# Fitting a nanobody to a starfish SH2 domain-containing protein

A lysine reaches out from one of the target's loops, offering a binder two things: a positive charge at its tip and a hydrocarbon stem to lean against. The target is an SH2 domain-containing protein from Asteroidea, the starfish, and the sequence here may be just one domain of it. The binder is a nanobody. Every structure and binding effect below comes from prediction, not measurement.

Target sequence: MAKEIPAWYFGKVTKDVAHERLAGTMSGTFLVRDNETSRGSYVISMNDNGMVVDYDIRKTGRTLKIRDRDFADLDALIGYYQKYPLDTITLDTPCSKEGMPSPPISPSWHK

Starting nanobody: QVQLQESGGGLVQPGGSLRLSCAASGSDISKYDIGWYRQDPGKGRELVALIESNGSTAYAGSVKGRFTISRDNAKNTVYLEMSSLKPEDTAVYYCNADGSGYSSPRLEFWGQGTQVTVSS

Modelled complex:
């Protein structure tokens, strides 16, 4: 069964790329990316009043945990924090997937 | 230790079709989740299609209905069939294999990319 990728799900993007895309966005702009080292875990990156903050989502058994709360899946977790604050603000607007090119996948940065 | 090689890109007219291939060596990709990403200097990197090891697929809204991801385990290859191509589909397409379910630490691999150009 084919599904649509949620607008906030960016998949395999690095912390640096996520922070670069969120710089200069409105407070509450966010994205969800895969954890770079742990499959099934994720990171929320959000612009909170001009600062980009990361929140780890850890897989614990069959659930996802953020802070001290458990959720059945990522949709439930994100839906909750679109209604209730993650620290001080809610997850408001998914970050645009269009925009400036990301430099981190360029081979020239290896030099 | 998976090595991925994309192929099948090229120049095509709007409305045309291409099939991209992501051929793997070094490990059996049937156990990996495979994603296609695209990147154009005028745009950020976009995840366009996923196929999980269990066969489930997902697509970005911008390509749903036009792109189809599939796998051929006998050839150790994943395909992206692209139809009704538009100029905005112009990008370098990369495949990614995520096999962290095999081992710890997380294992992911990227191909080198293949250029798709759609010009009117």
């Amino acid at each position: 069964m084919a599904k649509e990728i949620p607008a906030w799900y960016f998949g395999k993007v690095t912390k640096d790329v996520a922070h670069e895309r969120l710089a200069g966005t409105m407070s509450g702009t966010f994205l969800v990316r895969d954890n770079e080292t742990s499959r099934g875990s994720y990171v929320i990156s959000m612009n909170d009043n001009g600062m980009v903050v990361d929140y780890d989502i850890r897989k614990t058994g069959r659930t996802l945990k953020i802070r001290d709360r458990d959720f059945a899946d990522l949709d439930a977790l994100i839906g909750y924090y679109q209604k209730y604050p993650l620290d001080t603000i809610t997850l408001d607007t998914p970050c645009s997937k269009e925009g400036m090119p990301s430099p981190p996948i360029s081979p020239s940065w290896h030099k | 230790q998976v090595q991925l090689q994309e192929s099948g890109g090229g120049l095509v007219q709007p409305g045309g079709s291409l099939r991209l291939s992501c051929a793997a060596s070094g490990s059996d990709i049937s156990k990996y989740d495979i994603g296609w990403y695209r990147q154009d200097p005028g745009k950020g990197r976009e995840l366009v299609a996923l196929i999980e090891s269990n066969g489930s697929t997902a697509y970005a809204g911008s390509v749903k209905g036009r792109f189809t991801i599939s796998r051929d385990n006998a050839k150790n290859t994943v395909y992206l069939e692209m139809s009704s191509l538009k100029p905005e589909d112009t990008a370098v397409y990369y495949c990614n294999a995520d096999g962290s379910g095999y081992s710890s630490p997380r294992l992911e691999f990227w191909g080198q990319g293949t250029q798709v150009t759609v010009s009117s």

Numbering is sequential along each chain and follows no antibody convention. Residues belong to the binder unless marked as the target's.

The lysine is target Lys12, and the starting design surrounds it with Tyr37, Asn96, Asp98, Glu108 and Trp110. The binder's CDR2 loop pairs with the backbone of the target's N-terminus, while CDR3 meets the target stretch from Asp34 to Arg39. Each round alters the running best, initially this design.

## Round 1: Ala58Trp

Ala58, in CDR2, rests against target Lys3. The prediction for Ala58Trp reads: probably a much worse binder. No reliable pose emerges, perhaps because an indole ring cannot fit where the two backbones run so close.

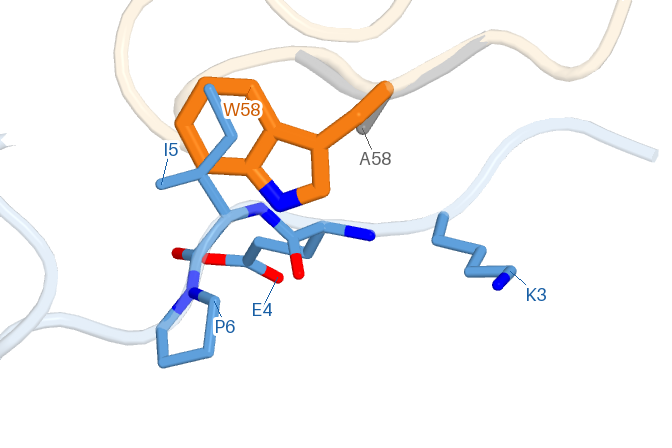
Ala58Trp laid onto the earlier pose by target Lys3, Glu4, Ile5 and Pro6, with the old side chain gray, the new one orange and target residues blue. The close-ups each come from a single predicted structure, whose polar contacts are dashed; a bond that most other predictions lack is treated as absent in the text.

## Round 2: Ser100Lys/Pro105Gln

In CDR3, Ser100 grazes target Arg39 and Pro105 grazes target Thr37. With both replaced, the binder is predicted to be about as tight as the running best. Each new side chain only brushes target Arg39, suggesting that these positions are peripheral.

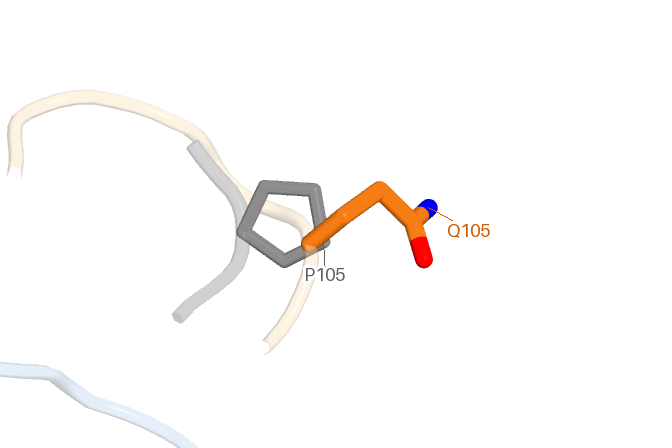
Pro105Gln, with no target residue close enough to draw.

## Round 3: Tyr102Ser/Arg106Leu

Tyr102 has no lasting target contact. Arg106 forms a salt bridge with target Asp34, hydrogen-bonds to the following loop's backbone and sits near the like charge of target Lys12. Set against the running best, the variant is computed to be roughly equivalent. Both new residues merely skim target Arg39, so the arginine's network seems worth less than it looks.

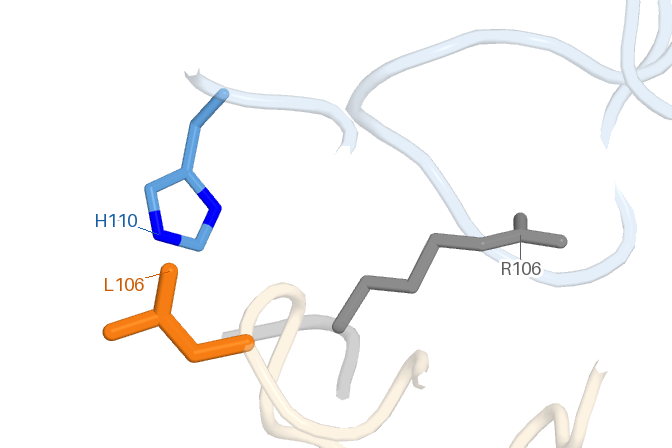
Arg106Leu near target His110, with the old binder laid onto the new pose.

## Round 4: Asn96Leu

Asn96, at the base of CDR3, lies against target Lys12. With leucine here, the binder is expected to bind less readily. Its placement becomes uncertain; a larger, nonpolar side chain may suit the space beside the lysine poorly.

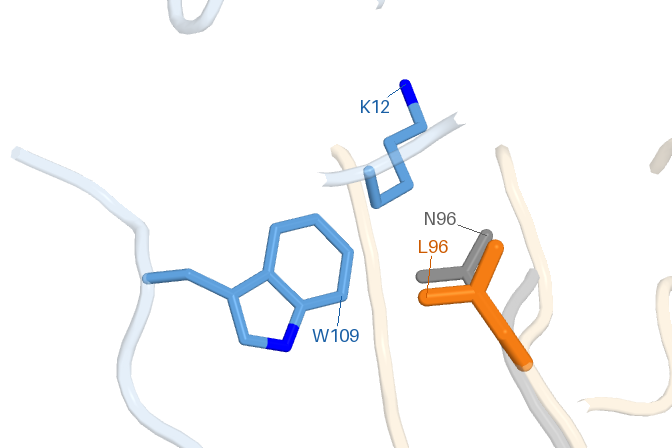
Asn96Leu with target Lys12 and Trp109.

## Round 5: Ala58Leu/Tyr59Pro

Ala58 touches target Lys3, while Tyr59 leans on target Ala2 and makes backbone hydrogen bonds with target Lys3 and Ile5. There is reason to expect that this pair weakens binding. No dependable pose is found. Proline lacks a backbone NH for pairing and leucine may crowd position 58, so either could be responsible.

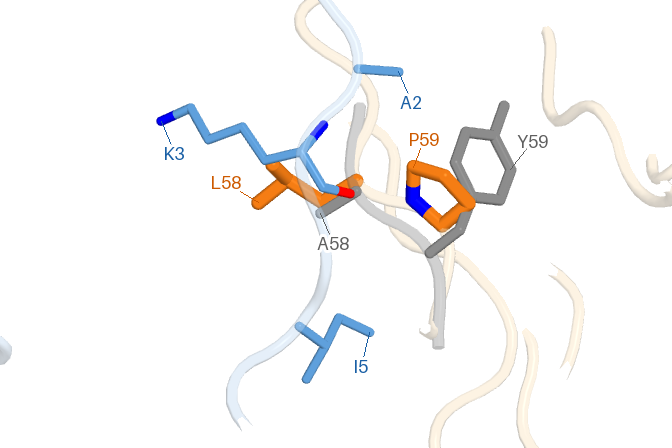
Ala58Leu/Tyr59Pro laid onto the earlier pose by target Ala2, Lys3 and Ile5.

## Round 6: Arg106Glu

This change reverses the charge that pairs with target Asp34. On inspection, it doesn't appreciably move predicted binding. The pose shifts and Glu106 holds no stable contact, suggesting that the binder can do without that salt bridge.

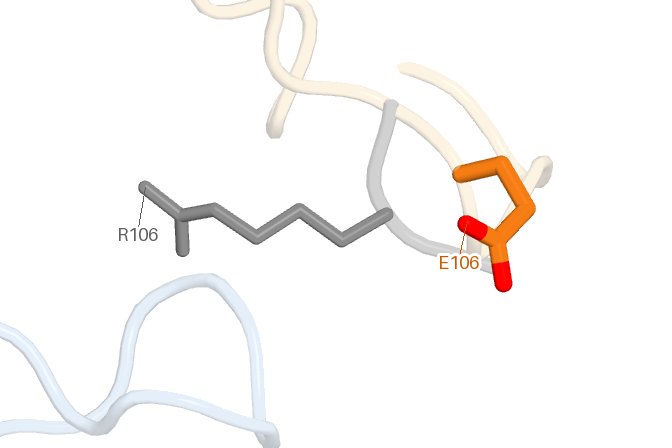
Arg106Glu with the old binder laid onto the new pose and no target residue close enough to draw.

## Round 7: Arg106Ser

Serine replaces the long side chain spanning target Asp34 to Arg39. The computed verdict: probably a neutral change. Ser106 only grazes target Glu36. Perhaps the arginine's bonds are offset by shedding water and approaching target Lys12.

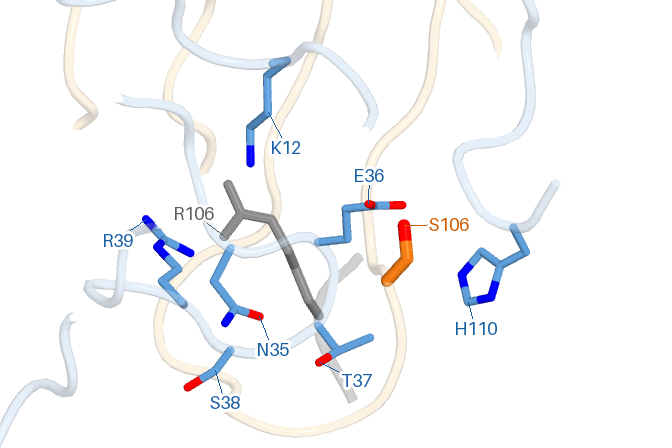
Arg106Ser with target Lys12, Asn35 through Arg39, and His110.

## Round 8: Asp33Glu

Asp33, in CDR1, forms a salt bridge with target Arg39. Lengthened by one carbon, it gives a binder modelled as about as tight as before. Glu33 makes no persistent contact, so this bridge also appears dispensable.

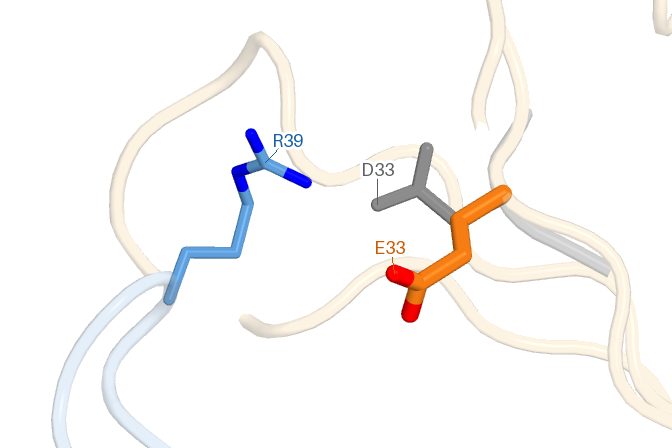
Asp33Glu with target Arg39.

## Round 9: Thr57Glu/Asp98Ser

Thr57 pairs with the backbone of target Lys3. Asp98 forms a salt bridge with target Lys12, close to the like charge of target Asp34. Against the running best, this variant is a weaker predicted binder. It finds no convincing pose. Losing the aspartate's charge is a plausible cause, but Glu57 could contribute.

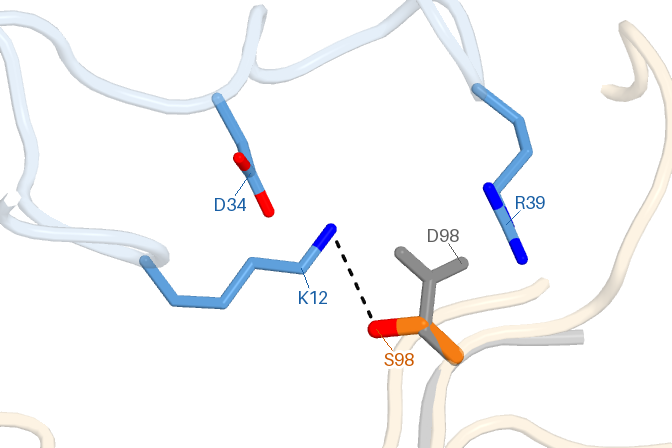
Asp98Ser with target Lys12, Asp34 and Arg39.

## Round 10: Tyr59Leu

Tyr59 contacts target Ala2 and pairs with the backbone of target Lys3 and Ile5. With leucine, the binder is predicted to bind more readily, and it becomes the running best. Leu59 keeps those contacts, while Thr57 now touches target Ala2 and Arg106 rests against target Asp34. A smaller hydrophobic side chain may let the chains settle closer.

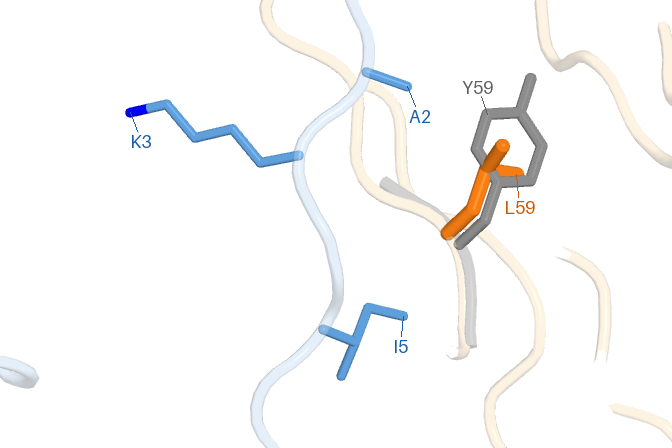
Tyr59Leu with target Ala2, Lys3 and Ile5.

## Round 11: Ala58Asp/Ser103Leu

Ala58 sits against target Lys3, and Ser103 skims target Thr37, Ser38 and Arg39. We can expect these changes to make binding much weaker. The pose is unresolved. Crowding at position 58 would fit the earlier rounds, though Leu103 cannot be excluded.

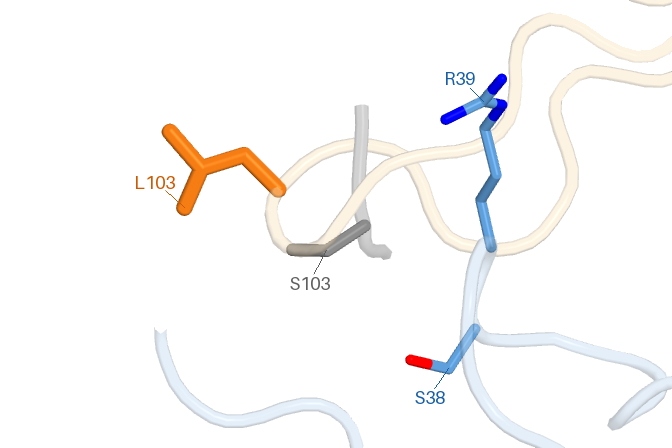
Ser103Leu laid onto the earlier pose by target Ser38 and Arg39.

## Round 12: Glu108Trp

Glu108, in CDR3, touches only target Lys12. Tryptophan here improves predicted binding and is carried forward. The pose shifts, and Trp108 covers target Lys12, Val13, Asp34 and Glu36. Its broad ring probably buries enough surface to outweigh two losses: Arg45's hydrogen bond to the backbone of target Lys12, and Thr57's contact with target Ala2.

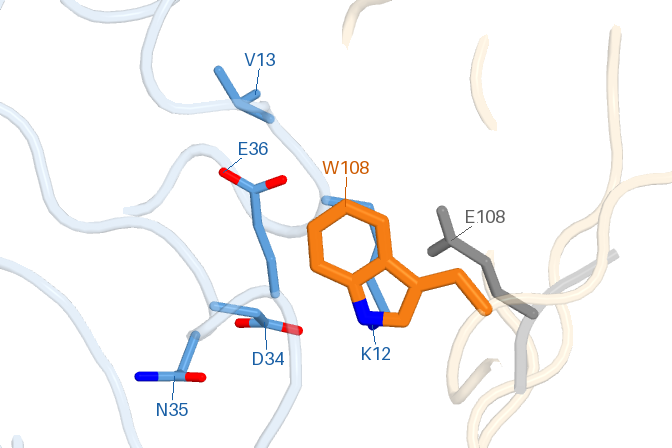
Glu108Trp with target Lys12, Val13, Asp34, Asn35 and Glu36.

## Round 13: Asp98Tyr

Asp98 lies against target Lys12 and pairs with its charge. The forecast for tyrosine: probably a far worse binder. No trustworthy pose remains. As with serine, the negative charge is gone, and the ring may also crowd the site.

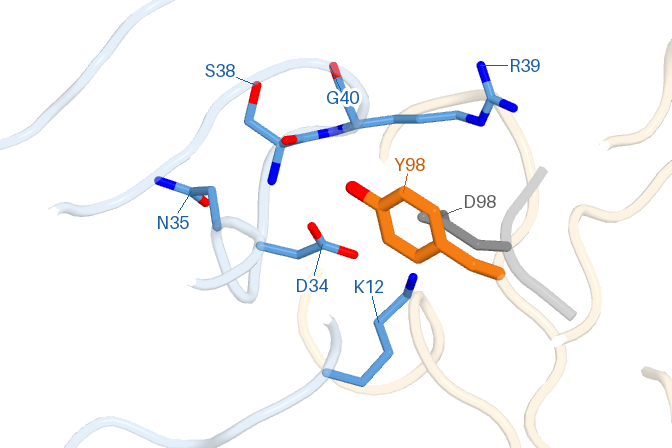
Asp98Tyr with target Lys12, Asp34, Asn35, Ser38, Arg39 and Gly40.

## Round 14: Trp108Tyr

Trp108 spreads across target Lys12, Val13, Asp34 and Glu36. With tyrosine, the modelled binder is looser than the running best. Tyr108 reaches only target Lys12, suggesting that ring size matters beyond aromatic character.

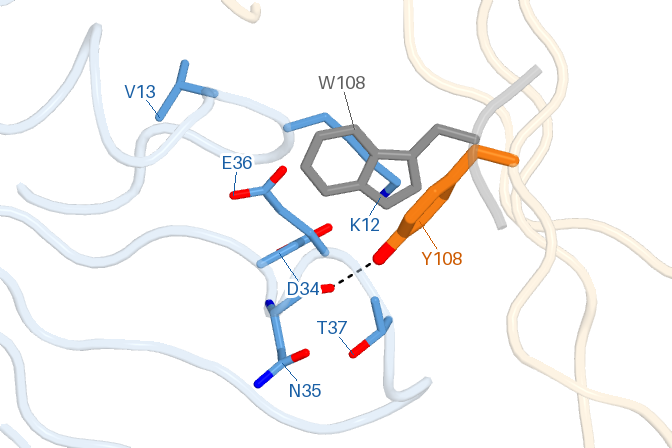
Trp108Tyr with target Lys12, Val13 and Asp34 through Thr37.

## Round 15: Thr57Ala/Phe109Val

Thr57 pairs with the backbone of target Lys3; Phe109, in CDR3, has no regular target contact. This variant is a stronger predicted binder and becomes the running best. Ala57 keeps the pairing and touches target Ala2, while Val109 stays off the target. Leu50 gains contact with target Tyr9, and Asp98 stops leaning on target Lys12 and forms a salt bridge with target Arg39. The smaller side chains may allow closer seating, but neither can be credited alone.

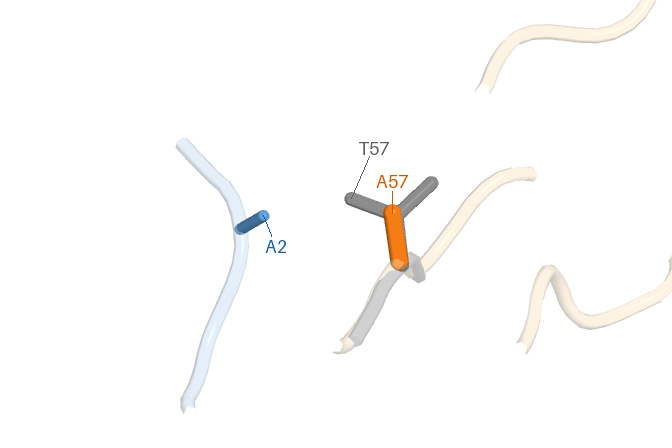
Thr57Ala with target Ala2.

## Round 16: Leu59Tyr/Trp108Asp

Leu59 lies along the target's N-terminus, and Trp108 covers the patch around target Lys12. With both changed, the binder is expected to bind far less readily. Tyr59 keeps the backbone pairing and Asp108 forms a salt bridge with target Lys12, but the broad ring contact disappears, as do those of Leu50 with target Tyr9 and Ala57 with target Ala2. Both changes undo earlier gains, and the new bridge apparently cannot compensate.

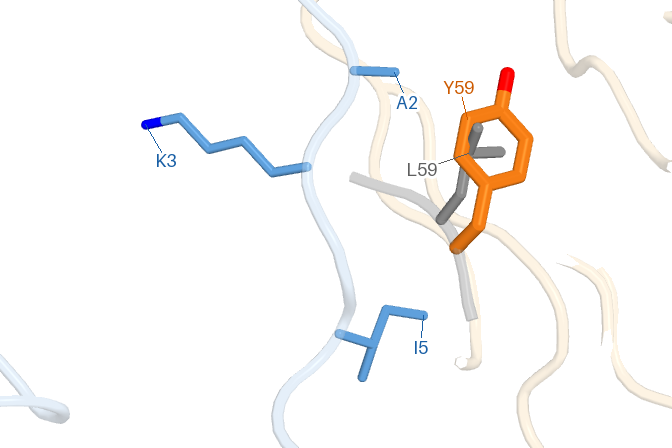
Leu59Tyr with target Ala2, Lys3 and Ile5.

## Round 17: Ala58Val

Ala58 contacts only target Lys3. The calculations give reason to expect much weaker binding with valine. Val58 touches target Lys3, Glu4 and Ile5, but Leu50 loses target Ile5 and Tyr9, and Ala57 loses target Ala2. Even modest bulk here seems to wedge the neighbours away.

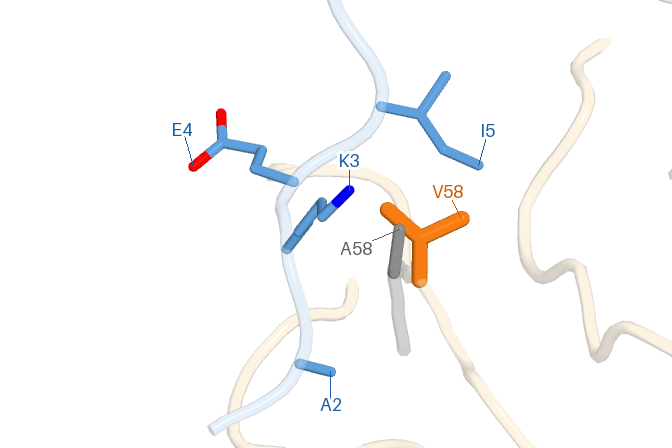
Ala58Val with target Ala2, Lys3, Glu4 and Ile5.

## Round 18: Leu59Tyr/Arg106Leu

Leu59 pairs with the target's N-terminus, while Arg106 bonds to target Asp34 and the following loop. Together, the changes impair predicted binding. Tyr59 keeps its contacts and Leu106 leans on target Thr37 and Arg39, but Ala57 loses its hold on target Ala2 and Lys3. Earlier rounds point toward Tyr59 as the cause, though this one cannot isolate it.

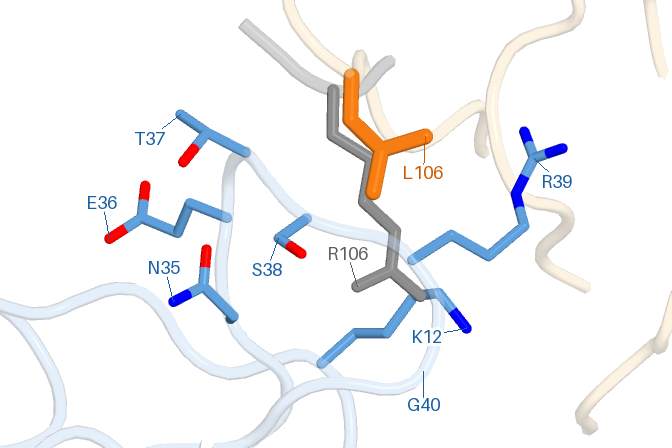
Arg106Leu with target Lys12 and Asn35 through Gly40.

## Round 19: Asn96Tyr/Ser100Arg

Asn96 adjoins target Lys12, and Ser100 now has no consistent contact. The prediction for this pair: probably a much worse binder. The pose shifts, with Tyr96 against target Lys12 and Arg100 against the like-charged target Arg39. That arginine trades its salt bridge with Asp98 for one with Asp33, and Leu50 loses target Tyr9. Crowding, repulsion or both may be responsible.

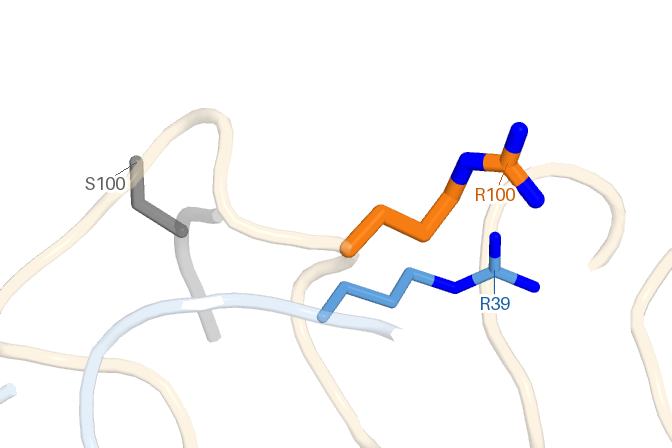
Ser100Arg near target Arg39, with the old binder laid onto the new pose.

## The overall best design

The best design comes from round 15 and carries Thr57Ala/Tyr59Leu/Glu108Trp/Phe109Val. It is predicted to bind far better than the starting nanobody, with a confidently modelled interface.

Final nanobody: QVQLQESGGGLVQPGGSLRLSCAASGSDISKYDIGWYRQDPGKGRELVALIESNGSAALAGSVKGRFTISRDNAKNTVYLEMSSLKPEDTAVYYCNADGSGYSSPRLWVWGQGTQVTVSS

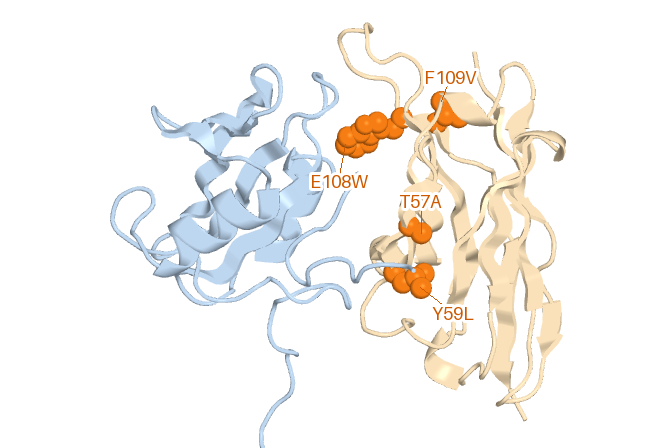
The whole final complex, with the target pale blue, the binder pale orange and side chains that differ from the start as orange spheres.

## What this target wants from a binder

Along the target's N-terminus, the predictions favor close backbone pairing by positions 57 to 59, with alanine at 58 and leucine at 59. Alanine at 57 is favored together with valine at 109. Nearby, Leu47 and Leu50 provide hydrophobic contact with target Ile5 and Tyr9.

Around target Lys12, which Tyr37 and Trp110 also flank, they favor tryptophan's broad ring at 108, the compact, polar asparagine at 96, and aspartate at 98 within reach of target Lys12 or Arg39. The salt bridges from positions 33 and 106 appear optional, at least in the starting design.

The predictions argue against anything larger than alanine at 58, bulk at 96, an aromatic replacement for Asp98 and a smaller side chain at 108. Proline within the paired backbone is also suspect, though it is never tested alone.